Researcher: The target is a bacterial acylphosphatase: MKHLAIQVTGKVQGVFYRASTVEKARALGLKGFVQNEPDGSVYIEAEGDDSALQSLLDWCRQGPPHARVSDVTSTEGPLQNFPDFKQRR

The starting nanobody is: QLQLVESGGGLVQAGGSLRLSCTASGSTFAMGWFRQGPGKEREFVAVIYVSNGRTYYVDSVKGRFTISRDNAKNTLYLQMNSLKSEDTAVYYCAAVKKSGTEAYAYWGKGTRVTVSS

The two are predicted to dock like this:
Amino acid sequence: MKHLAIQVTGKVQGVFYRASTVEKARALGLKGFVQNEPDGSVYIEAEGDDSALQSLLDWCRQGPPHARVSDVTSTEGPLQNFPDFKQRR
Amino acid sequence: QLQLVESGGGLVQAGGSLRLSCTASGSTFAMGWFRQGPGKEREFVAVIYVSNGRTYYVDSVKGRFTISRDNAKNTLYLQMNSLKSEDTAVYYCAAVKKSGTEAYAYWGKGTRVTVSS
Repeated sequence: MKHLAIQVTGKVQGVFYRASTVEKARALGLKGFVQNEPDGSVYIEAEGDDSALQSLLDWCRQGPPHARVSDVTSTEGPLQNFPDFKQRR
Repeated sequence: QLQLVESGGGLVQAGGSLRLSCTASGSTFAMGWFRQGPGKEREFVAVIYVSNGRTYYVDSVKGRFTISRDNAKNTLYLQMNSLKSEDTAVYYCAAVKKSGTEAYAYWGKGTRVTVSS
């Protein structure tokens, strides 16, 4: 059980990235959230097992069809025990 | 290369306060403090995420330590209050650089904090 903070940069806002992230994370059994940042990036925190988190990271590099992902950066943080996975702002 | 320079360590009595500083030479996704006490493994203390200001702490320091960052000075701080002898350690500033890094790859040399009873 691990916690990742993830930043996705590129053409990633206004392309259904957040909604697609929620769908993918829920399918993987992950908890956490996804949100847009003022700098144009997408920020994600996700918690779950290692294989599910790796699958999410792999998906983030592609994103939904209209996204153009430039970079995916992540790091571990302390568990927060999120109850679900949801879109925030 | 990202360079990290810590300062602010020293000797302080239990119950006292110290403020650690760390200046970074480049752009980061996350910055954090870690510590290593005598005979112990290095442990996580606190993190701040640069893009949104979110922070997390290890349970043993919650309510006593505050991590913060001054964007204009590119400086990370750790305000340590109500210090205990258990807080005695070398404190390291660490960073995750933007661009594909999955772990803290950049570390300062450390600053020593000694809490006397």

How does it sit?

Modeller: Every structure and outcome here is computed, and none comes from an assay. Numbering runs sequentially along each chain, not by an antibody scheme. The nanobody lies across the target's strands, its Phe29 against Ala5, Ile6, Gln7, Tyr43 and Thr73 through Thr75. Binder Arg54 and Tyr56 engage target Glu45, while binder residues 99 to 101 hydrogen-bond through their backbone to target Asp71, Thr73 and Ser74.

Researcher: Binder Tyr56 hydrogen-bonds to target Glu45 and rests against Pro78 and Gln80. Is tyrosine 56 to phenylalanine neutral for binding?

Modeller: No, it is predicted to be very detrimental. No reliable pose emerges, possibly because the hydroxyl that bonds to Glu45 is gone.

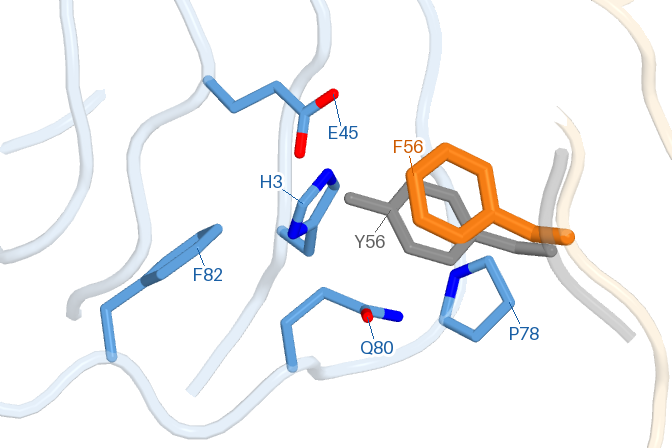
Tyrosine 56 (gray) to phenylalanine (orange), with target Glu45, Pro78 and Gln80 in blue. Here and below, any dashes link polar atoms that lie close in one sampled model; the text counts only contacts that most of the models share.

Researcher: Binder Tyr49 lies against target Ala5 and Thr75. Would ordering tyrosine 49 to tryptophan give me a better binder?

Modeller: No, a much worse one is predicted, with no dependable placement. The larger ring may not fit against the strands.

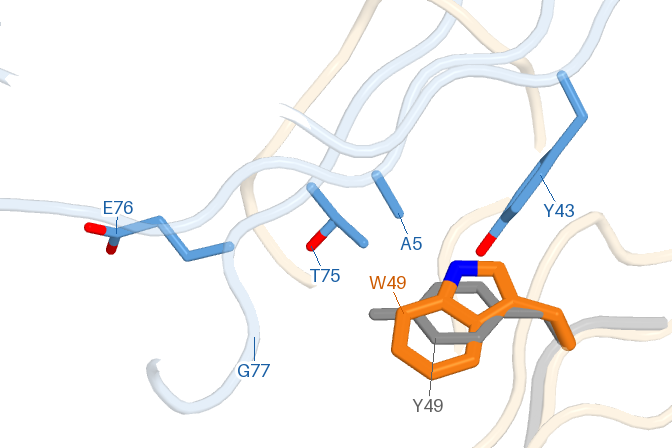
Tyrosine 49 to tryptophan, overlaid on the earlier pose, with target Ala5, Tyr43 and Thr75.

Researcher: Binder Phe29 covers the patch around target Ile6, and Ser99's backbone bonds to target Asp71 and Thr73. What is the impact of phenylalanine 29 to tryptophan with serine 99 to arginine?

Modeller: Strongly negative, by prediction, and the pose becomes uncertain. Added bulk could be responsible, but neither mutation can be blamed individually.

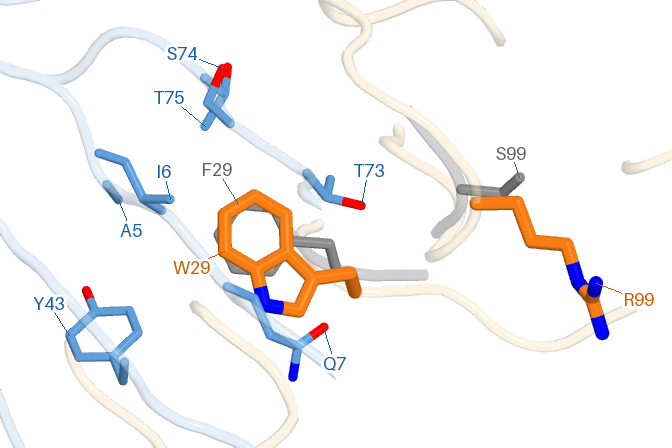
Phenylalanine 29 to tryptophan and serine 99 to arginine, with target Ile6, Tyr43 and Thr73.

Researcher: Binder Lys98 only grazes target Gln7 and Thr73. True or false: lysine 98 to leucine strengthens binding.

Modeller: False; predicted binding gets far weaker, without a convincing pose. Such slight contacts don't explain the loss.

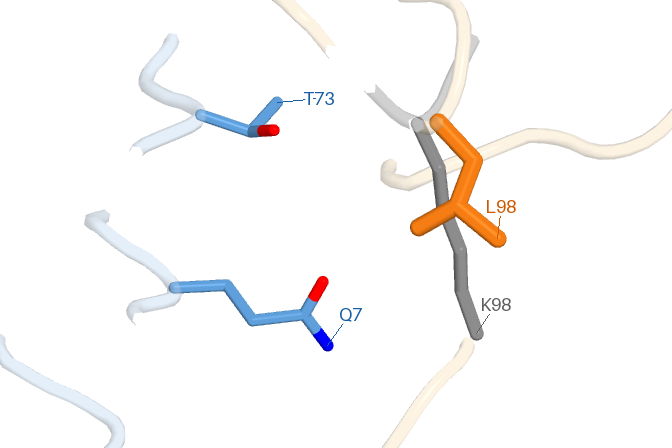
Lysine 98 to leucine, with target Gln7 and Thr73.

Researcher: Binder Ser51 brushes target Gln7, Glu37, Asp39 and Tyr43. Does serine 51 to aspartate make a weaker or stronger partner?

Modeller: Much weaker in the model, which cannot place it reliably. Those two acidic neighbours probably repel the new negative charge.

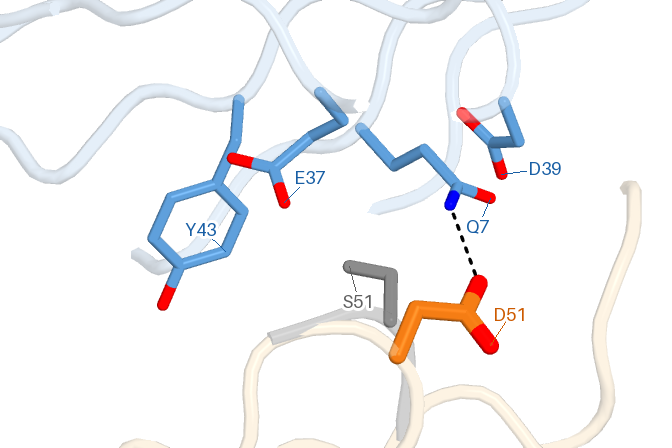
Serine 51 to aspartate, with target Gln7, Glu37, Asp39 and Tyr43.

Researcher: Binder Ala103 lightly touches target Ser74 and Thr75. Does alanine 103 to glycine give a stronger binder than the incumbent, still the starting design?

Modeller: Yes, it is predicted stronger and becomes the incumbent. Glycine's own contacts stay slight, but binder Tyr49 now also meets target Tyr43. Losing the methyl group may let the loop settle more comfortably.

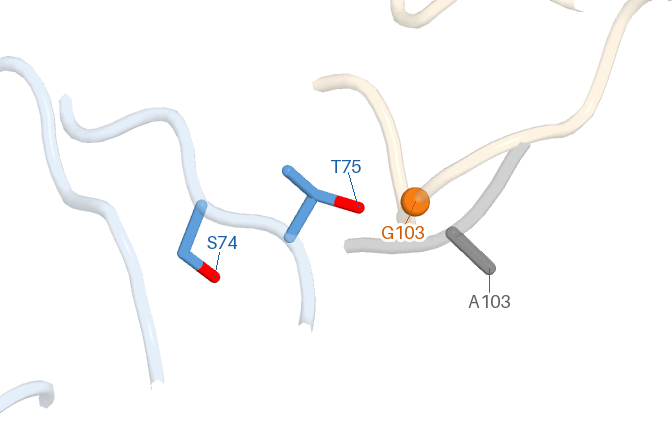
Alanine 103 to glycine, with target Ser74 and Thr75.

Researcher: That glycine just skims target Ser74 and Thr75. Is glycine 103 to leucine a neutral mutation?

Modeller: No, the computed effect is severely detrimental, leaving no trustworthy pose. There seems to be little room for a side chain here.

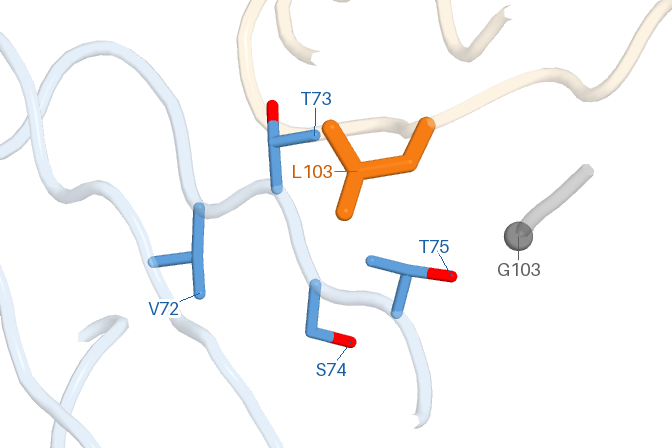
Glycine 103 to leucine, overlaid on the earlier pose, with target Val72 through Thr75.

Researcher: Binder Tyr104 hardly reaches target Thr75 and Glu76. Would tyrosine 104 to lysine get me a better binder?

Modeller: No, a far worse one is expected. Lysine finds no steady partner, and hydrogen bonds from binder Asn52 to target Glu37 and binder Ser99 to target Thr73 disappear. The ring may support the loop's shape.

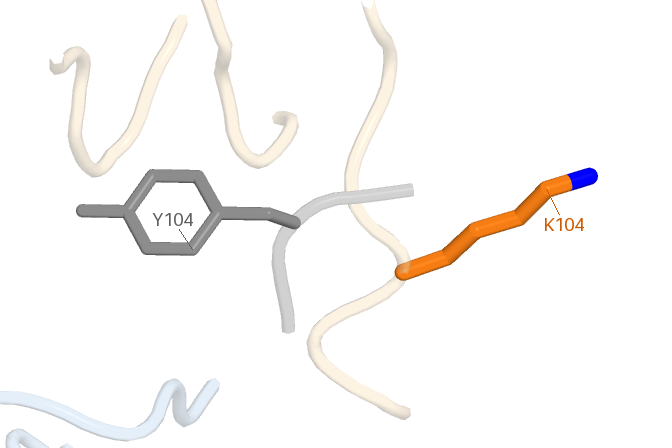
Tyrosine 104 to lysine, with the earlier binder overlaid on the mutant's pose.

Researcher: In the incumbent, Thr101 only brushes target Thr73 and Ser74. How would you describe the impact of threonine 101 to glycine?

Modeller: Positive, the predictions say, so it is carried forward. Binder Gly101 and Gly103 both form backbone-to-backbone hydrogen bonds with target Ser74. Binder Ser51 settles against target Glu37, and binder Lys98 gains a salt bridge to target Asp39. Glycine's flexibility probably lets the loop align with the strand.

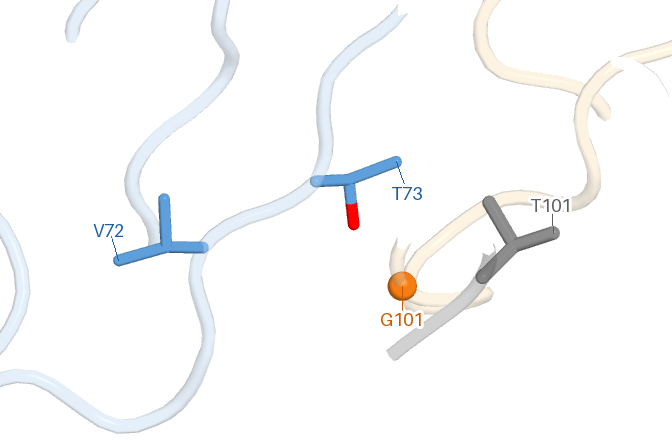
Threonine 101 to glycine, with target Val72 and Thr73.

Researcher: Binder Gly103 now pairs with the backbone of target Ser74. True or false: glycine 103 to isoleucine strengthens binding.

Modeller: False; modelled binding gets much weaker. The nanobody adopts a different pose, with isoleucine against target Ser20. The branched side chain presumably cannot fit beside the strand.

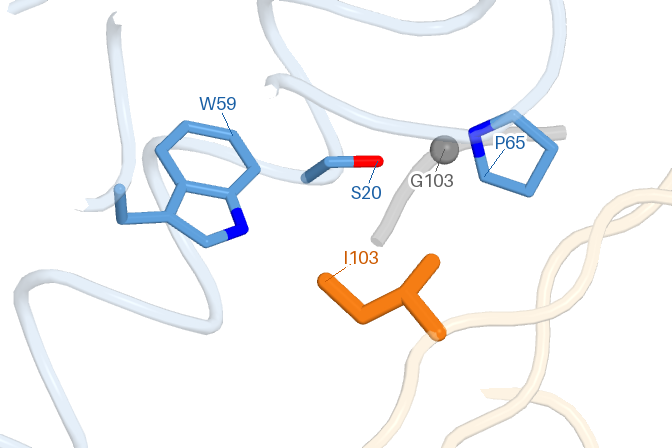
Glycine 103 to isoleucine, the earlier binder overlaid on the mutant's pose, with target Ser20, Trp59 and Pro65.

Researcher: Binder Val96 rests on target Thr75. Is the valine 96 to histidine mutant a weaker or stronger partner?

Modeller: Far weaker, it appears from the model. Histidine keeps that contact and bonds to the backbone of target Ser74, while binder Phe29 and Lys98 gain contacts along that strand. However, binder Tyr49, Ser51 and Lys98 lose target Tyr43, Glu37 and Asp39, respectively. The larger residue may tilt the nanobody.

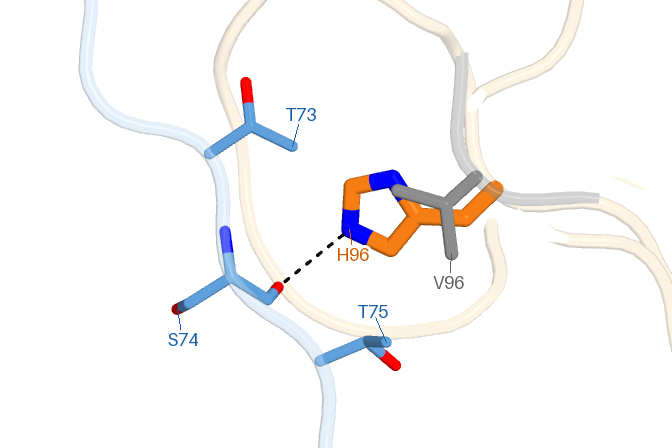
Valine 96 to histidine, with target Thr73, Ser74 and Thr75.

Researcher: Binder Tyr56 still bonds to target Glu45 and leans on Pro78 and Gln80. Does tyrosine 56 to threonine bind more strongly than the incumbent?

Modeller: No, it is predicted much weaker. Threonine retains Pro78 and Gln80 but loses Glu45, against which binder Arg54 now presses. Together with the phenylalanine mutant, this suggests the site needs a hydroxyl held at tyrosine's reach.

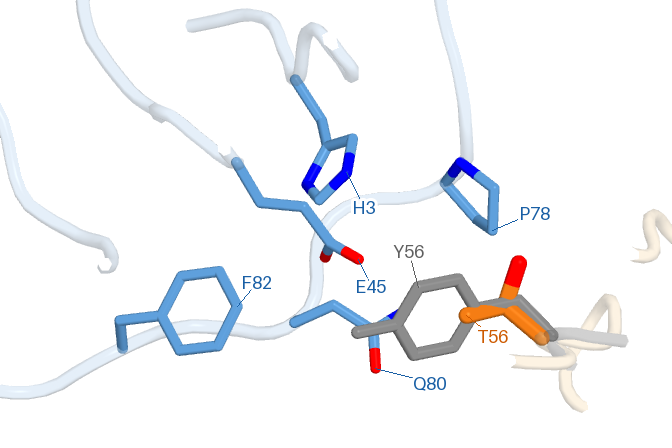
Tyrosine 56 to threonine, with target Glu45, Pro78 and Gln80.

Researcher: Given binder Gly103's backbone bond to target Ser74, is glycine 103 to glutamine neutral?

Modeller: No, it is computed to be highly detrimental. Glutamine merely grazes target Ser74 and Thr75, and binder Ser51 and Lys98 lose target Glu37 and Asp39. Polar and nonpolar replacements both suffer, which points to size or backbone freedom.

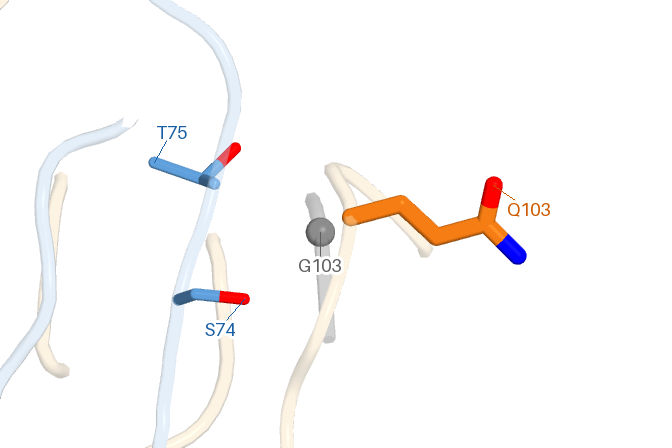
Glycine 103 to glutamine, with target Ser74 and Thr75.

Researcher: The incumbent's Tyr104 sits against target Thr75. Would ordering tyrosine 104 to asparagine improve on what I have?

Modeller: No, the prediction is a much worse binder. Asparagine makes no lasting contact. Binder Phe29 gains target Thr75, but binder Ser51, Lys98 and Gly100 lose their links to target Glu37, Asp39 and Thr73. As with lysine, the loop may miss the ring's support.

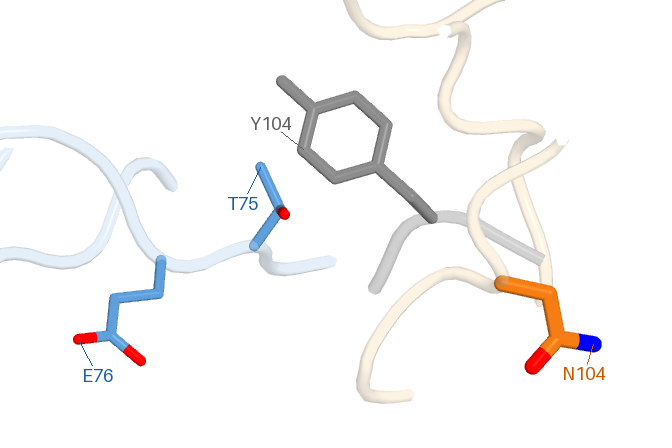
Tyrosine 104 to asparagine, with target Thr75 and Glu76.

Researcher: Binder Ser99's backbone bonds to target Thr73, and binder Glu102 skims target Ser74. What impact does serine 99 to threonine with glutamate 102 to glutamine have?

Modeller: A positive one on predicted binding, so both join the incumbent. Threonine only brushes target Asp71 and Thr73, and glutamine target Arg61 and Ser74. The backbones of binder Lys98 and Gly101 now bond to Thr73, although the salt bridge to target Asp39 goes. The loop may fit the strand better, but the two mutations' shares cannot be separated.

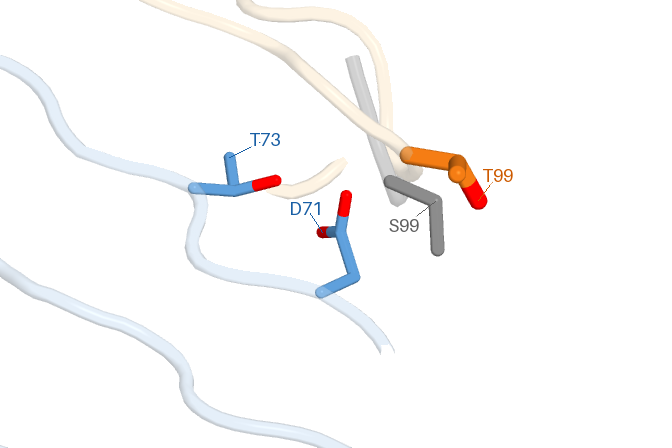
Serine 99 to threonine, with target Asp71 and Thr73.

Researcher: Binder Phe29 contacts target Ala5, Ile6, Gln7, Tyr43, Thr73 and Ser74. Is phenylalanine 29 to leucine weaker or stronger?

Modeller: Far weaker as modelled, with no settled pose. Leucine probably cannot cover this patch as the flat ring does.

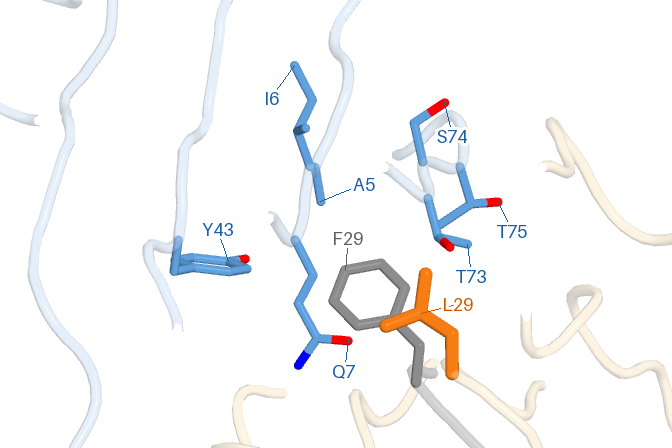
Phenylalanine 29 to leucine, with target Ala5, Ile6, Gln7 and Tyr43.

Researcher: Binder Gly100's backbone bonds to target Asp71 and Thr73, while binder Gln102 grazes target Arg61 and Ser74. Is glycine 100 to leucine with glutamine 102 to tyrosine stronger than the incumbent?

Modeller: No, it is predicted far weaker. Tyrosine lies against target Ser74 and Thr75, and binder Lys98 regains its salt bridge, but binder positions 100 and 101 lose their bonds to target Thr73, and 100 its bond to target Asp71. That loss may outweigh the gains, though neither mutation is assessed alone.

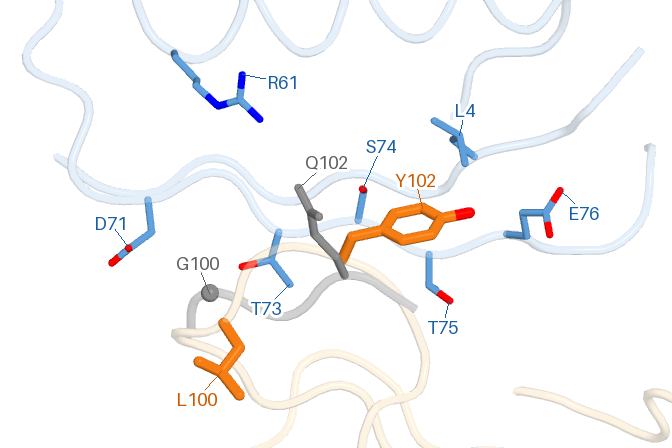
Glycine 100 to leucine and glutamine 102 to tyrosine, with target Asp71, Thr73, Ser74 and Thr75.

Researcher: Which design comes out best overall?

Modeller: The one carrying Thr99, Gly101, Gln102 and Gly103, with a confidently modelled interface and far better predicted binding than the start: QLQLVESGGGLVQAGGSLRLSCTASGSTFAMGWFRQGPGKEREFVAVIYVSNGRTYYVDSVKGRFTISRDNAKNTLYLQMNSLKSEDTAVYYCAAVKKTGGQGYAYWGKGTRVTVSS

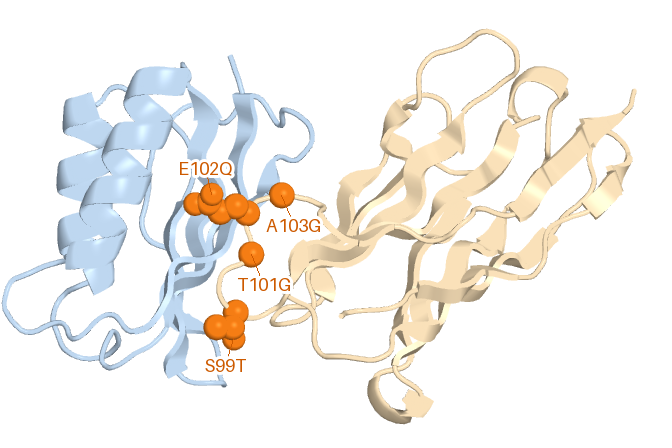
The final complex, target pale blue and binder pale orange, with side chains that differ from the start as orange spheres.

Researcher: What does this target want from a binder?

Modeller: The predictions favor phenylalanine at binder position 29 and tyrosine at 49 against the strands, with compact Val96 on target Thr75. They favor binder Tyr56 for its hydrogen bond to target Glu45, alongside binder Arg54's salt bridge. Binder Asn52 and Phe44 meet target Glu37 and Pro78, though like Arg54 they are never varied.

They also favor binder glycines at 100, 101 and 103, whose backbone bonds to the target strand from Asp71 to Ser74, with Lys98 and Tyr104 retained and Thr99 and Gln102 taken as a pair. They argue against side chains at 103, extra bulk at 49 or 96, and negative charge at 51, beside the target's Glu37 and Asp39.